A tyrosine on one of the target's helices stands out in this site, with a ring that offers a binder a broad, flat surface. Nearby lie an isoleucine, a few charged side chains and a loop carrying an alanine and a phenylalanine. The target is a segment of poly(A)-specific ribonuclease (PARN), an enzyme that shortens the tails of messenger RNAs.

Target sequence: GPLGSDHVLHVTFPKEWKTSDLYQLFSAFGNIQISWIDDTSAFVSLSQPEQVKIAVNTSKYAESYRIQTYAEYMGRKQEEKQIKRKWTEDSWKEADSKRLN

Starting design, a 91-residue minibinder: MSREEKLKKLFEEIIEVLKEAGVDPKEREEIGKRMEEILKNGTSKEAFEFVLELHKKSQKFSLENQKKLLELLGDALDEFEEYFEEKKAKQ

The predicted pose of the binder on its target:
Amino acid sequence: GPLGSDHVLHVTFPKEWKTSDLYQLFSAFGNIQISWIDDTSAFVSLSQPEQVKIAVNTSKYAESYRIQTYAEYMGRKQEEKQIKRKWTEDSWKEADSKRLN
Amino acid sequence: MSREEKLKKLFEEIIEVLKEAGVDPKEREEIGKRMEEILKNGTSKEAFEFVLELHKKSQKFSLENQKKLLELLGDALDEFEEYFEEKKAKQ
Repeated sequence: GPLGSDHVLHVTFPKEWKTSDLYQLFSAFGNIQISWIDDTSAFVSLSQPEQVKIAVNTSKYAESYRIQTYAEYMGRKQEEKQIKRKWTEDSWKEADSKRLN
Repeated sequence: MSREEKLKKLFEEIIEVLKEAGVDPKEREEIGKRMEEILKNGTSKEAFEFVLELHKKSQKFSLENQKKLLELLGDALDEFEEYFEEKKAKQ
């Protein structure tokens, strides 16, 4: 949709990159919008969601930057949270399993 | 249907969209020859670079033709990936 995340990328890059380096990386994609996260990462909004697959494929040949979909970024972030909770839950399950089994 | 046959069908669809978008016949012929050369003697990196060049060209197309082309290019990337993996495994 027009306000959805289907045209948004998560990009990581070296700390020494300037704003112009990020625009240069995406020069083939026309107008983009950059939302900076920190010194080494940003969200980049493309004008067409159909461009996303092409942009992500750029990462296959990159040595210094990574491009992933917003969905991939959020999924990985959520998975990291669940791994931390799983360690807590596994401890609890282990104690509970001894009582109930 | 073989991977090569799928790619050749996608190439035909891409050429048709380029025609609809107003790309002149000589340029379309050159693009077609390049697509065939990539299949014959190219690499996955060259295939991606070709896709990126067509994407850049599409920036001046109508929105409708740009969307059509981008969908076909996405499909072509998937098929190119498998094609070059199969070619690599035979070496």

All structures and binding effects described here are computed, not measured.

The binder faces the target with its helices 3 and 4, and mutations are always in the binder. Each variant is compared with the parent, the best design so far, and replaces it only by ranking higher.

## Serine at 67

Problem: What does Lys67→Ser do on helix 4?

Solution: It is predicted to be harmful. Lys67 rests against target Glu50, and with serine the complex has no reliable placement. A short, neutral side chain probably lacks the reach and charge that suit this acidic neighbor.

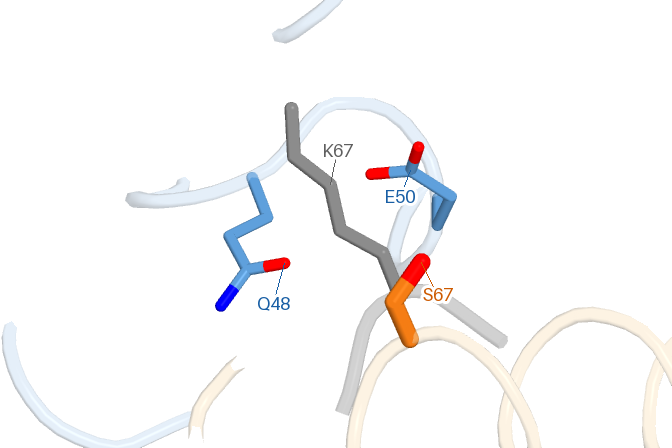
Lys67→Ser near target Gln48 and Glu50, with the old side chain in gray, the new one in orange and target residues in blue. Only one of the repeated predictions is pictured each time, with dashes for its possible hydrogen bonds; some don't hold up in repeat predictions, and the text doesn't count them.

## Arginine at 59

Problem: How does Gln59→Arg fare on helix 3?

Solution: It ranks level with the parent. Gln59 only grazes target Ala28, Phe29, Gly30 and Gln51. Arginine hydrogen-bonds to the backbone of target Ser27 and lies against Gly30, but the cost of fixing such a flexible side chain may cancel the gain.

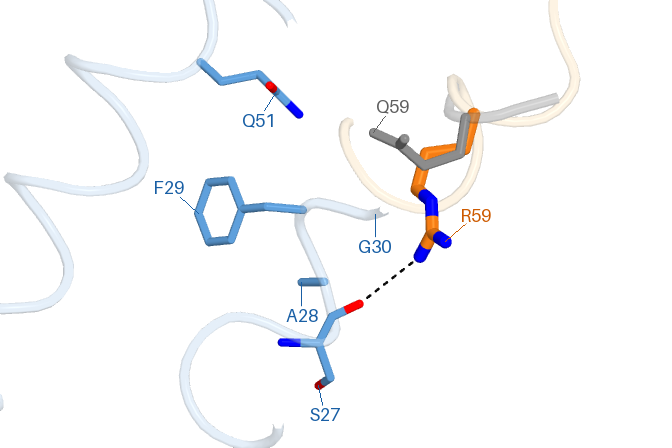
Gln59→Arg with target Ser27, Ala28, Phe29, Gly30 and Gln51.

## Glutamate at 48

Problem: What follows from Phe48→Glu on helix 3?

Solution: The variant is expected to be a much weaker binder. Phe48 covers target Ile54, Asn57, Thr58 and Tyr61, whereas the glutamate variant cannot be placed with confidence. Burying a charge against this uncharged patch is likely costly.

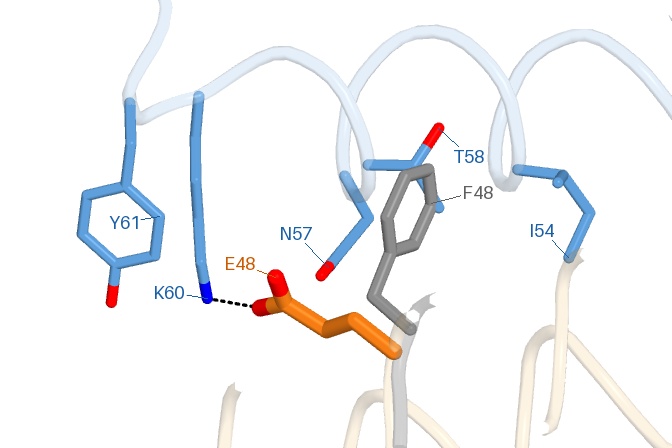
Phe48→Glu with target Ile54, Asn57, Thr58, Lys60 and Tyr61.

## Tryptophan at 71

Problem: How does helix 4 respond to Glu71→Trp?

Solution: Predicted affinity falls sharply. Glu71 sits close to target Glu50, so removing its negative charge looks attractive, yet the binding mode becomes uncertain. The large ring may not fit here, though the contacts leave the cause open.

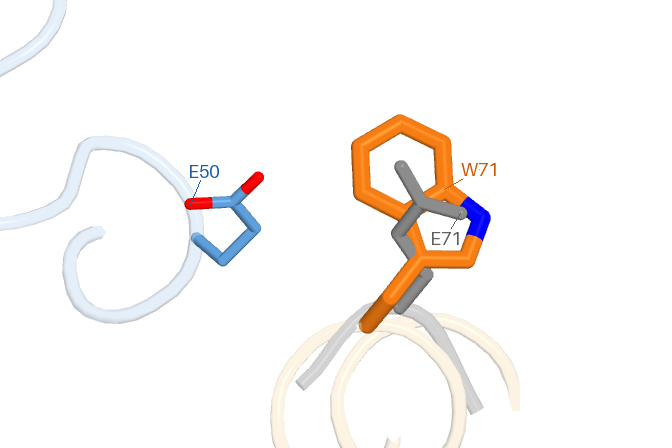
Glu71→Trp beside target Glu50.

## Tyrosine at 48

Problem: What is the effect of Phe48→Tyr?

Solution: This variant ranks lower, and its position on the target is unresolved. Tyrosine adds only a hydroxyl to the ring that meets target Ile54, Asn57, Thr58 and Tyr61. The patch may have little room for extra length or polarity.

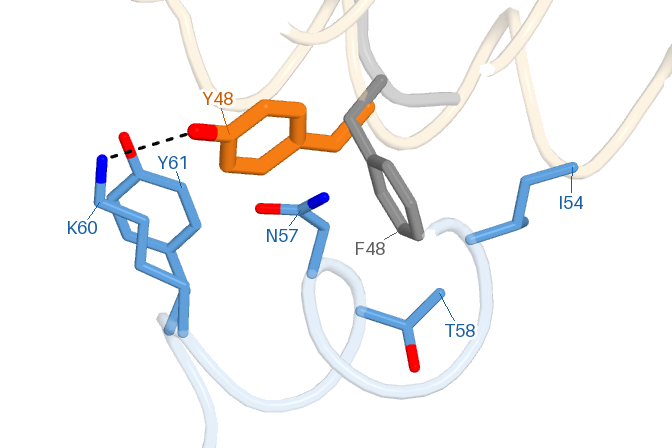
Phe48→Tyr with target Ile54, Asn57, Thr58, Lys60 and Tyr61.

## Proline at 45

Problem: What happens with Lys45→Pro, early in helix 3?

Solution: It is predicted to be very harmful. Lys45 lies against target Tyr61, and no dependable complex emerges with proline. Losing the lysine's contact with the ring may be enough, and proline could also disturb the local backbone.

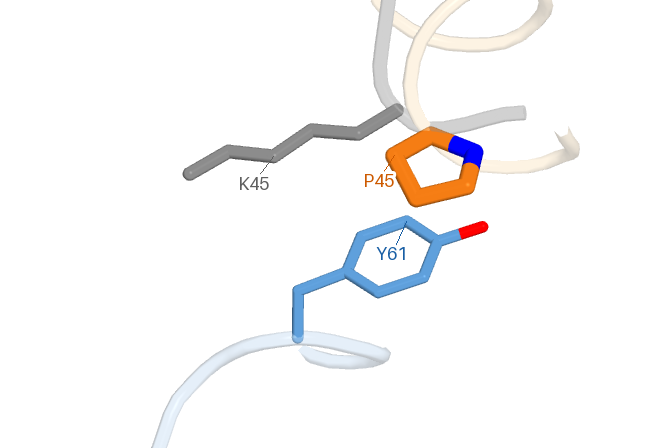
Lys45→Pro beside target Tyr61.

## Methionine at 81

Problem: Where does Glu81→Met, on helix 4, rank?

Solution: It ranks far lower. Glu81 forms a salt bridge with target Lys60, which neutral methionine cannot do. The variant's placement is uncertain, and the missing charge pair is a plausible cause.

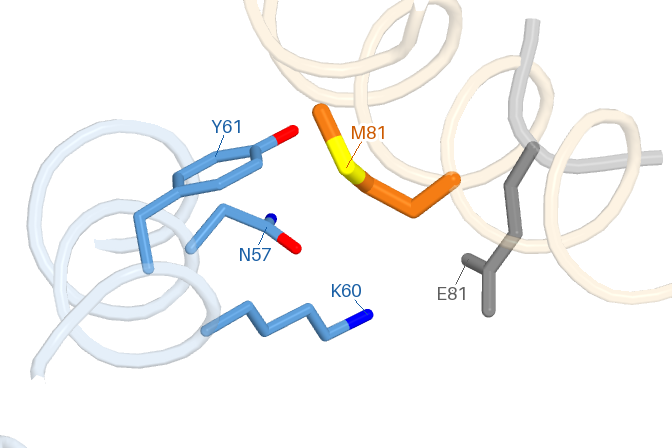
Glu81→Met with target Asn57, Lys60 and Tyr61.

## Leucine at 45, glutamine at 78

Problem: What does Lys45→Leu + Asp78→Gln do across helices 3 and 4?

Solution: The pair is expected to reduce affinity greatly, and yields no trustworthy complex. It replaces both the lysine against target Tyr61 and the aspartate that forms a salt bridge with target Lys53. Either mutation, or both, could be responsible.

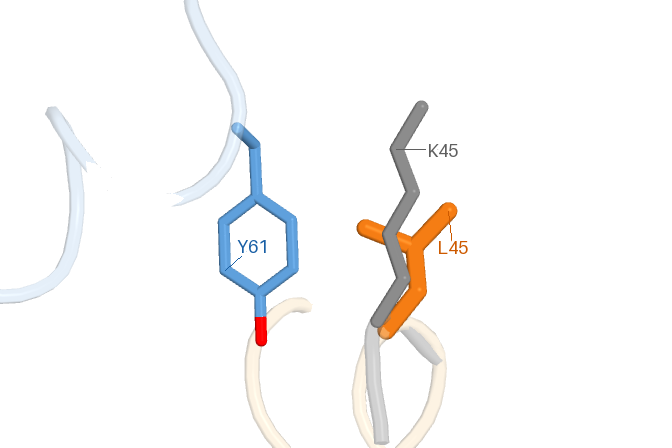
Lys45→Leu beside target Tyr61.

## Methionine at 45

Problem: How does Lys45→Met fare?

Solution: A much weaker binder is expected, with its docking in doubt. Methionine resembles lysine's flexible stem but lacks its charged tip. Every replacement tried here removes that charge, which suggests that hydrophobic contact with target Tyr61 is not enough.

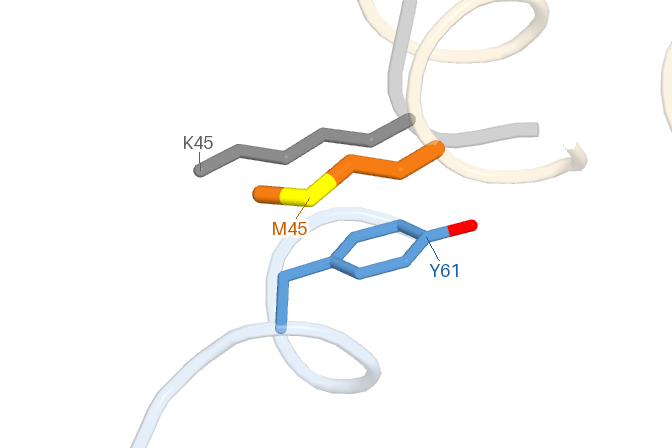
Lys45→Met beside target Tyr61.

## Asparagine at 59

Problem: What comes of Gln59→Asn?

Solution: It is predicted to be helpful, and the variant becomes the parent. Where glutamine merely brushed the target loop, asparagine hydrogen-bonds to the backbone of Ala28. Elsewhere, binder Leu70 loses contact with target Gln51. Arginine also reached this loop without improving the rank, so the advantage may lie in bonding through a short side chain with little freedom to lose.

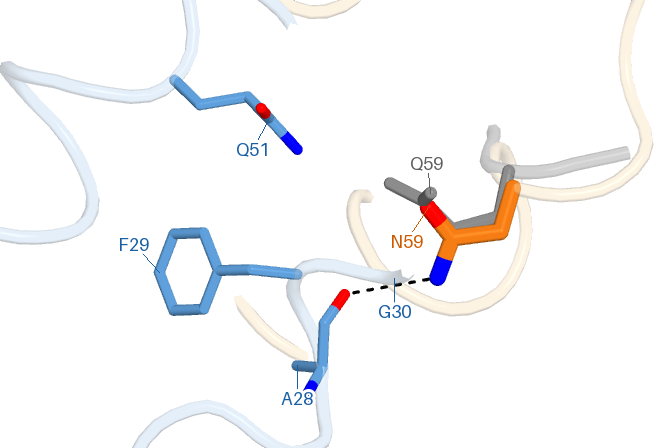
Gln59→Asn with target Ala28, Phe29, Gly30 and Gln51.

## Leucine at 48

Problem: What does Phe48→Leu do?

Solution: It is expected to enhance affinity and is carried forward. Leucine keeps the contacts with target Asn57, Thr58 and Tyr61 but gives up Ile54. Binder Leu52 now reaches target Thr58, and binder Asp78 settles against target Lys53. Binder Ser44 loses a backbone hydrogen bond to target Tyr61, and binder Leu73 leaves target Ile54. Given the glutamate and tyrosine results, this spot seems to prefer a compact, nonpolar side chain.

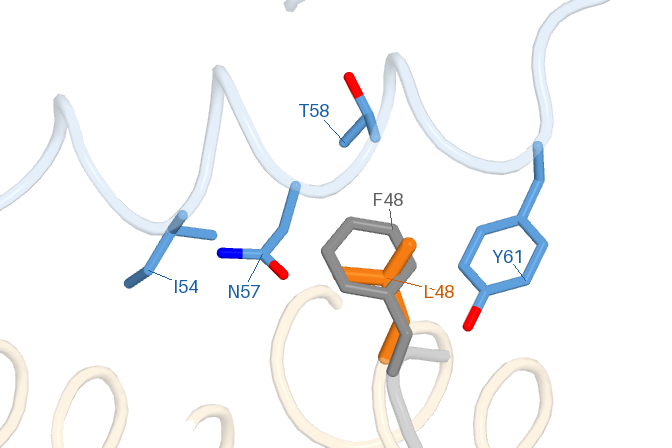
Phe48→Leu with target Ile54, Asn57, Thr58 and Tyr61.

## Aspartate at 63

Problem: What is the effect of Leu63→Asp, early in helix 4?

Solution: The variant ranks lower. Leu63 leans on target Gln48, while aspartate hardly reaches it. The more polar side chain probably gives up useful packing at this edge of the site.

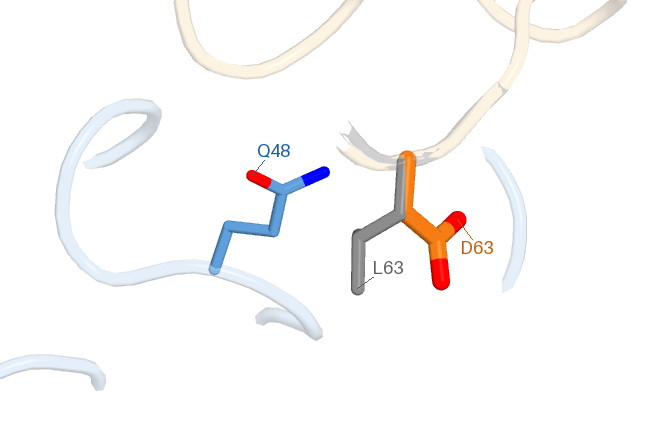
Leu63→Asp beside target Gln48.

## Aspartate at 52

Problem: How does Leu52→Asp fare on helix 3?

Solution: It is predicted to be severely harmful. Leu52 nestles against target Ala28, Phe29 and Thr58, and the aspartate variant has no reliable placement. This largely hydrophobic surface probably cannot compensate a charged group for the water it sheds.

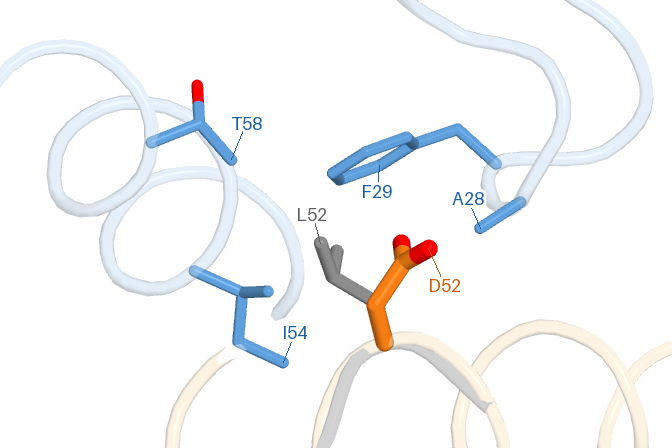
Leu52→Asp, laid onto the parent's pose, with target Ala28, Phe29, Ile54 and Thr58.

## Threonine at 55, aspartate at 81

Problem: What follows from His55→Thr + Glu81→Asp, on helices 3 and 4?

Solution: The variant is expected to be a stronger binder and becomes the parent. Thr55 keeps histidine's contact with target Phe29 but drops its packing and hydrogen bond with target Gln51. Asp81 preserves the salt bridge to target Lys60, which methionine could not offer.

Elsewhere, binder Lys67 gains a hydrogen bond to target Gln48 and a salt bridge with Glu50. Binder Leu63 and Gln66 let go of target Gln48, and binder Asp78 loses its packing against target Lys53. The shorter side chains may let the helices resettle, but neither mutation can be credited alone.

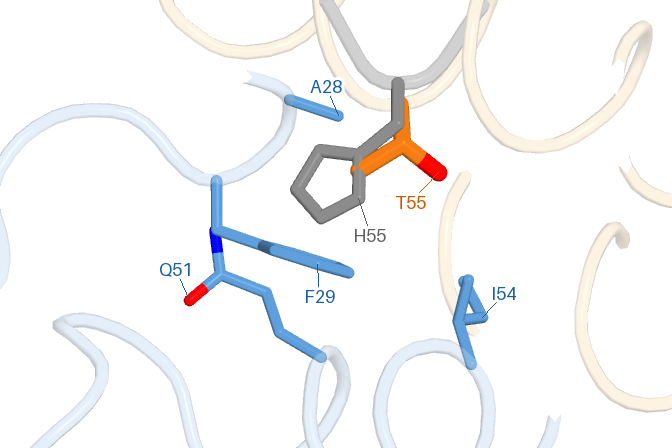
His55→Thr with target Ala28, Phe29, Gln51 and Ile54.

## Isoleucine at 7

Problem: What does Leu7→Ile do on helix 1?

Solution: It is predicted to be harmless, with no gain, so the parent stays. Neither side chain keeps contact with the target, and the two are similar in size and hydrophobicity.

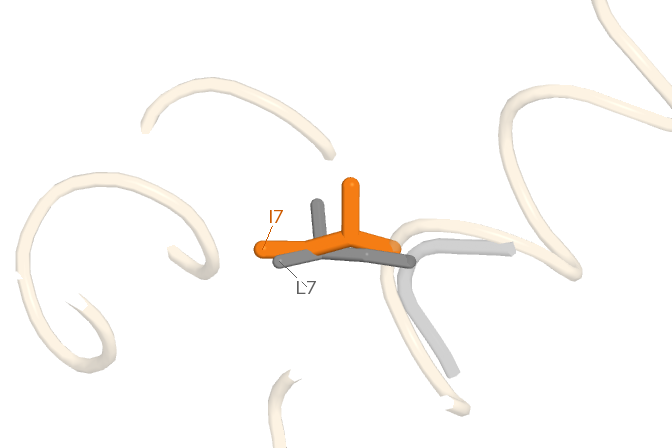
Leu7→Ile, with no target residue close enough to be drawn.

## Tryptophan at 52

Problem: Where does Leu52→Trp rank?

Solution: It falls far below the parent. Tryptophan still meets target Ala28 and Phe29, and binder Thr55 picks up Ala28, but positions 52 and 48 of the binder both lose target Thr58. The bulky ring probably props the surfaces apart. Together with the aspartate result, this suggests that both size and hydrophobicity matter.

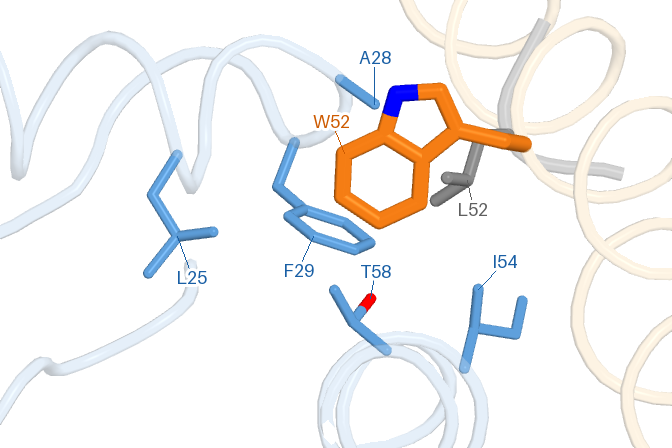
Leu52→Trp with target Leu25, Ala28, Phe29, Ile54 and Thr58.

## Alanine at 44

Problem: What happens with Ser44→Ala on helix 3?

Solution: Expected affinity is essentially unchanged, and the mutation is not kept. Both residues only skim target Tyr61, so the hydroxyl appears dispensable. Binder Thr55 gains contact with target Ala28, without evident benefit.

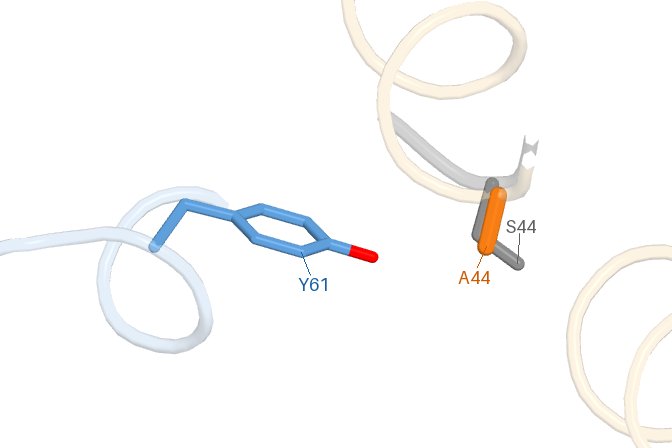
Ser44→Ala beside target Tyr61.

## Threonine at 2, alanine at 44

Problem: How does Ser2→Thr + Ser44→Ala compare with the parent?

Solution: The two designs rank about equally, so the parent stays. Position 2 lies in a loop with no lasting target contact, and Ala44 again just brushes target Tyr61. Binder Thr55 gains contact with target Ala28, while binder Lys45 loses a backbone hydrogen bond to target Tyr61.

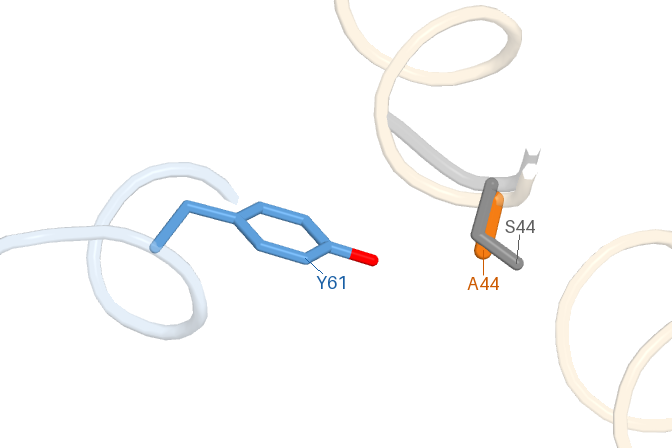
Ser44→Ala beside target Tyr61.

## Lysine at 27

Problem: What is the effect of Glu27→Lys on helix 2?

Solution: It is predicted to be neutral and is not kept. Neither residue makes steady contact with the target, which probably explains why reversing the charge matters so little.

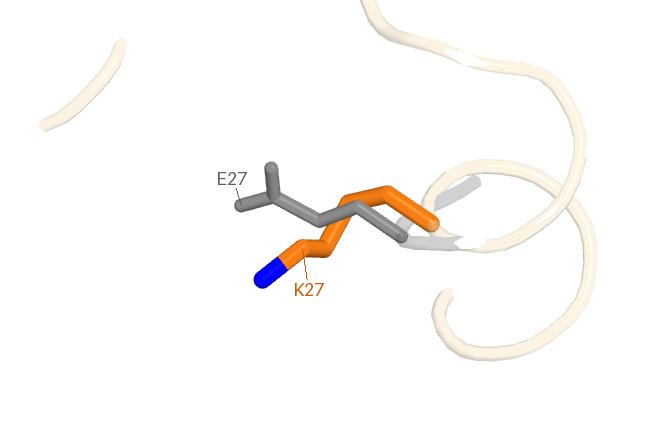
Glu27→Lys, with no target residue close enough to be drawn.

## The final design

The best design carries Phe48→Leu + His55→Thr + Gln59→Asn + Glu81→Asp. It ranks far higher than the start, and its interface is predicted with confidence.

Final sequence: MSREEKLKKLFEEIIEVLKEAGVDPKEREEIGKRMEEILKNGTSKEALEFVLELTKKSNKFSLENQKKLLELLGDALDEFDEYFEEKKAKQ

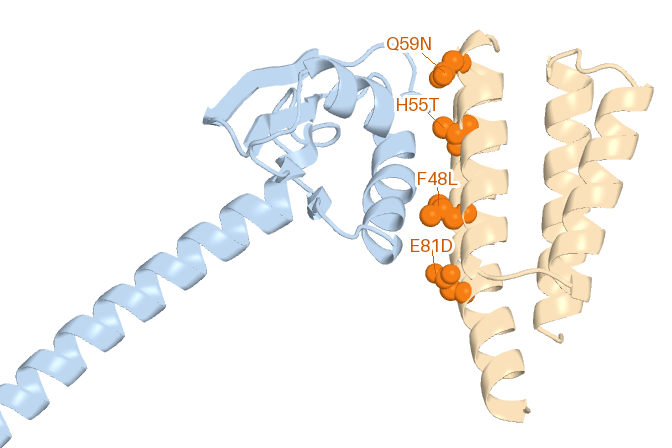
The whole final complex, with the target in pale blue, the binder in pale orange and side chains that differ from the start as orange spheres.

## What this target wants

At the center, the predictions favor medium-sized hydrophobic side chains. Binder Leu48 covers target Asn57, Thr58 and Tyr61, and binder Leu52 covers target Ala28, Phe29 and Thr58. Binder Val51 and Leu77 meet target Ile54, and binder Leu70 meets target Glu50 and Gln51, though these three were never varied.

Along the target loop, they favor short side chains: binder Asn59 bonding to the backbone of Ala28, and binder Thr55 against Phe29, the latter tested only alongside Asp81.

Around the rim, they favor keeping charges: binder Lys45 against target Tyr61, binder Lys67 paired with target Glu50, and an acid at binder position 81 for target Lys60. Binder Asp78 pairs with target Lys53, although its contribution was never isolated.

They disfavor acids at binder positions 48, 52 and 63, tyrosine at 48, tryptophan at 52 or 71, and neutral replacements at 45, 67 or 81. The mutations tried at binder positions 2, 7, 27 and 44 leave predicted binding about where it was.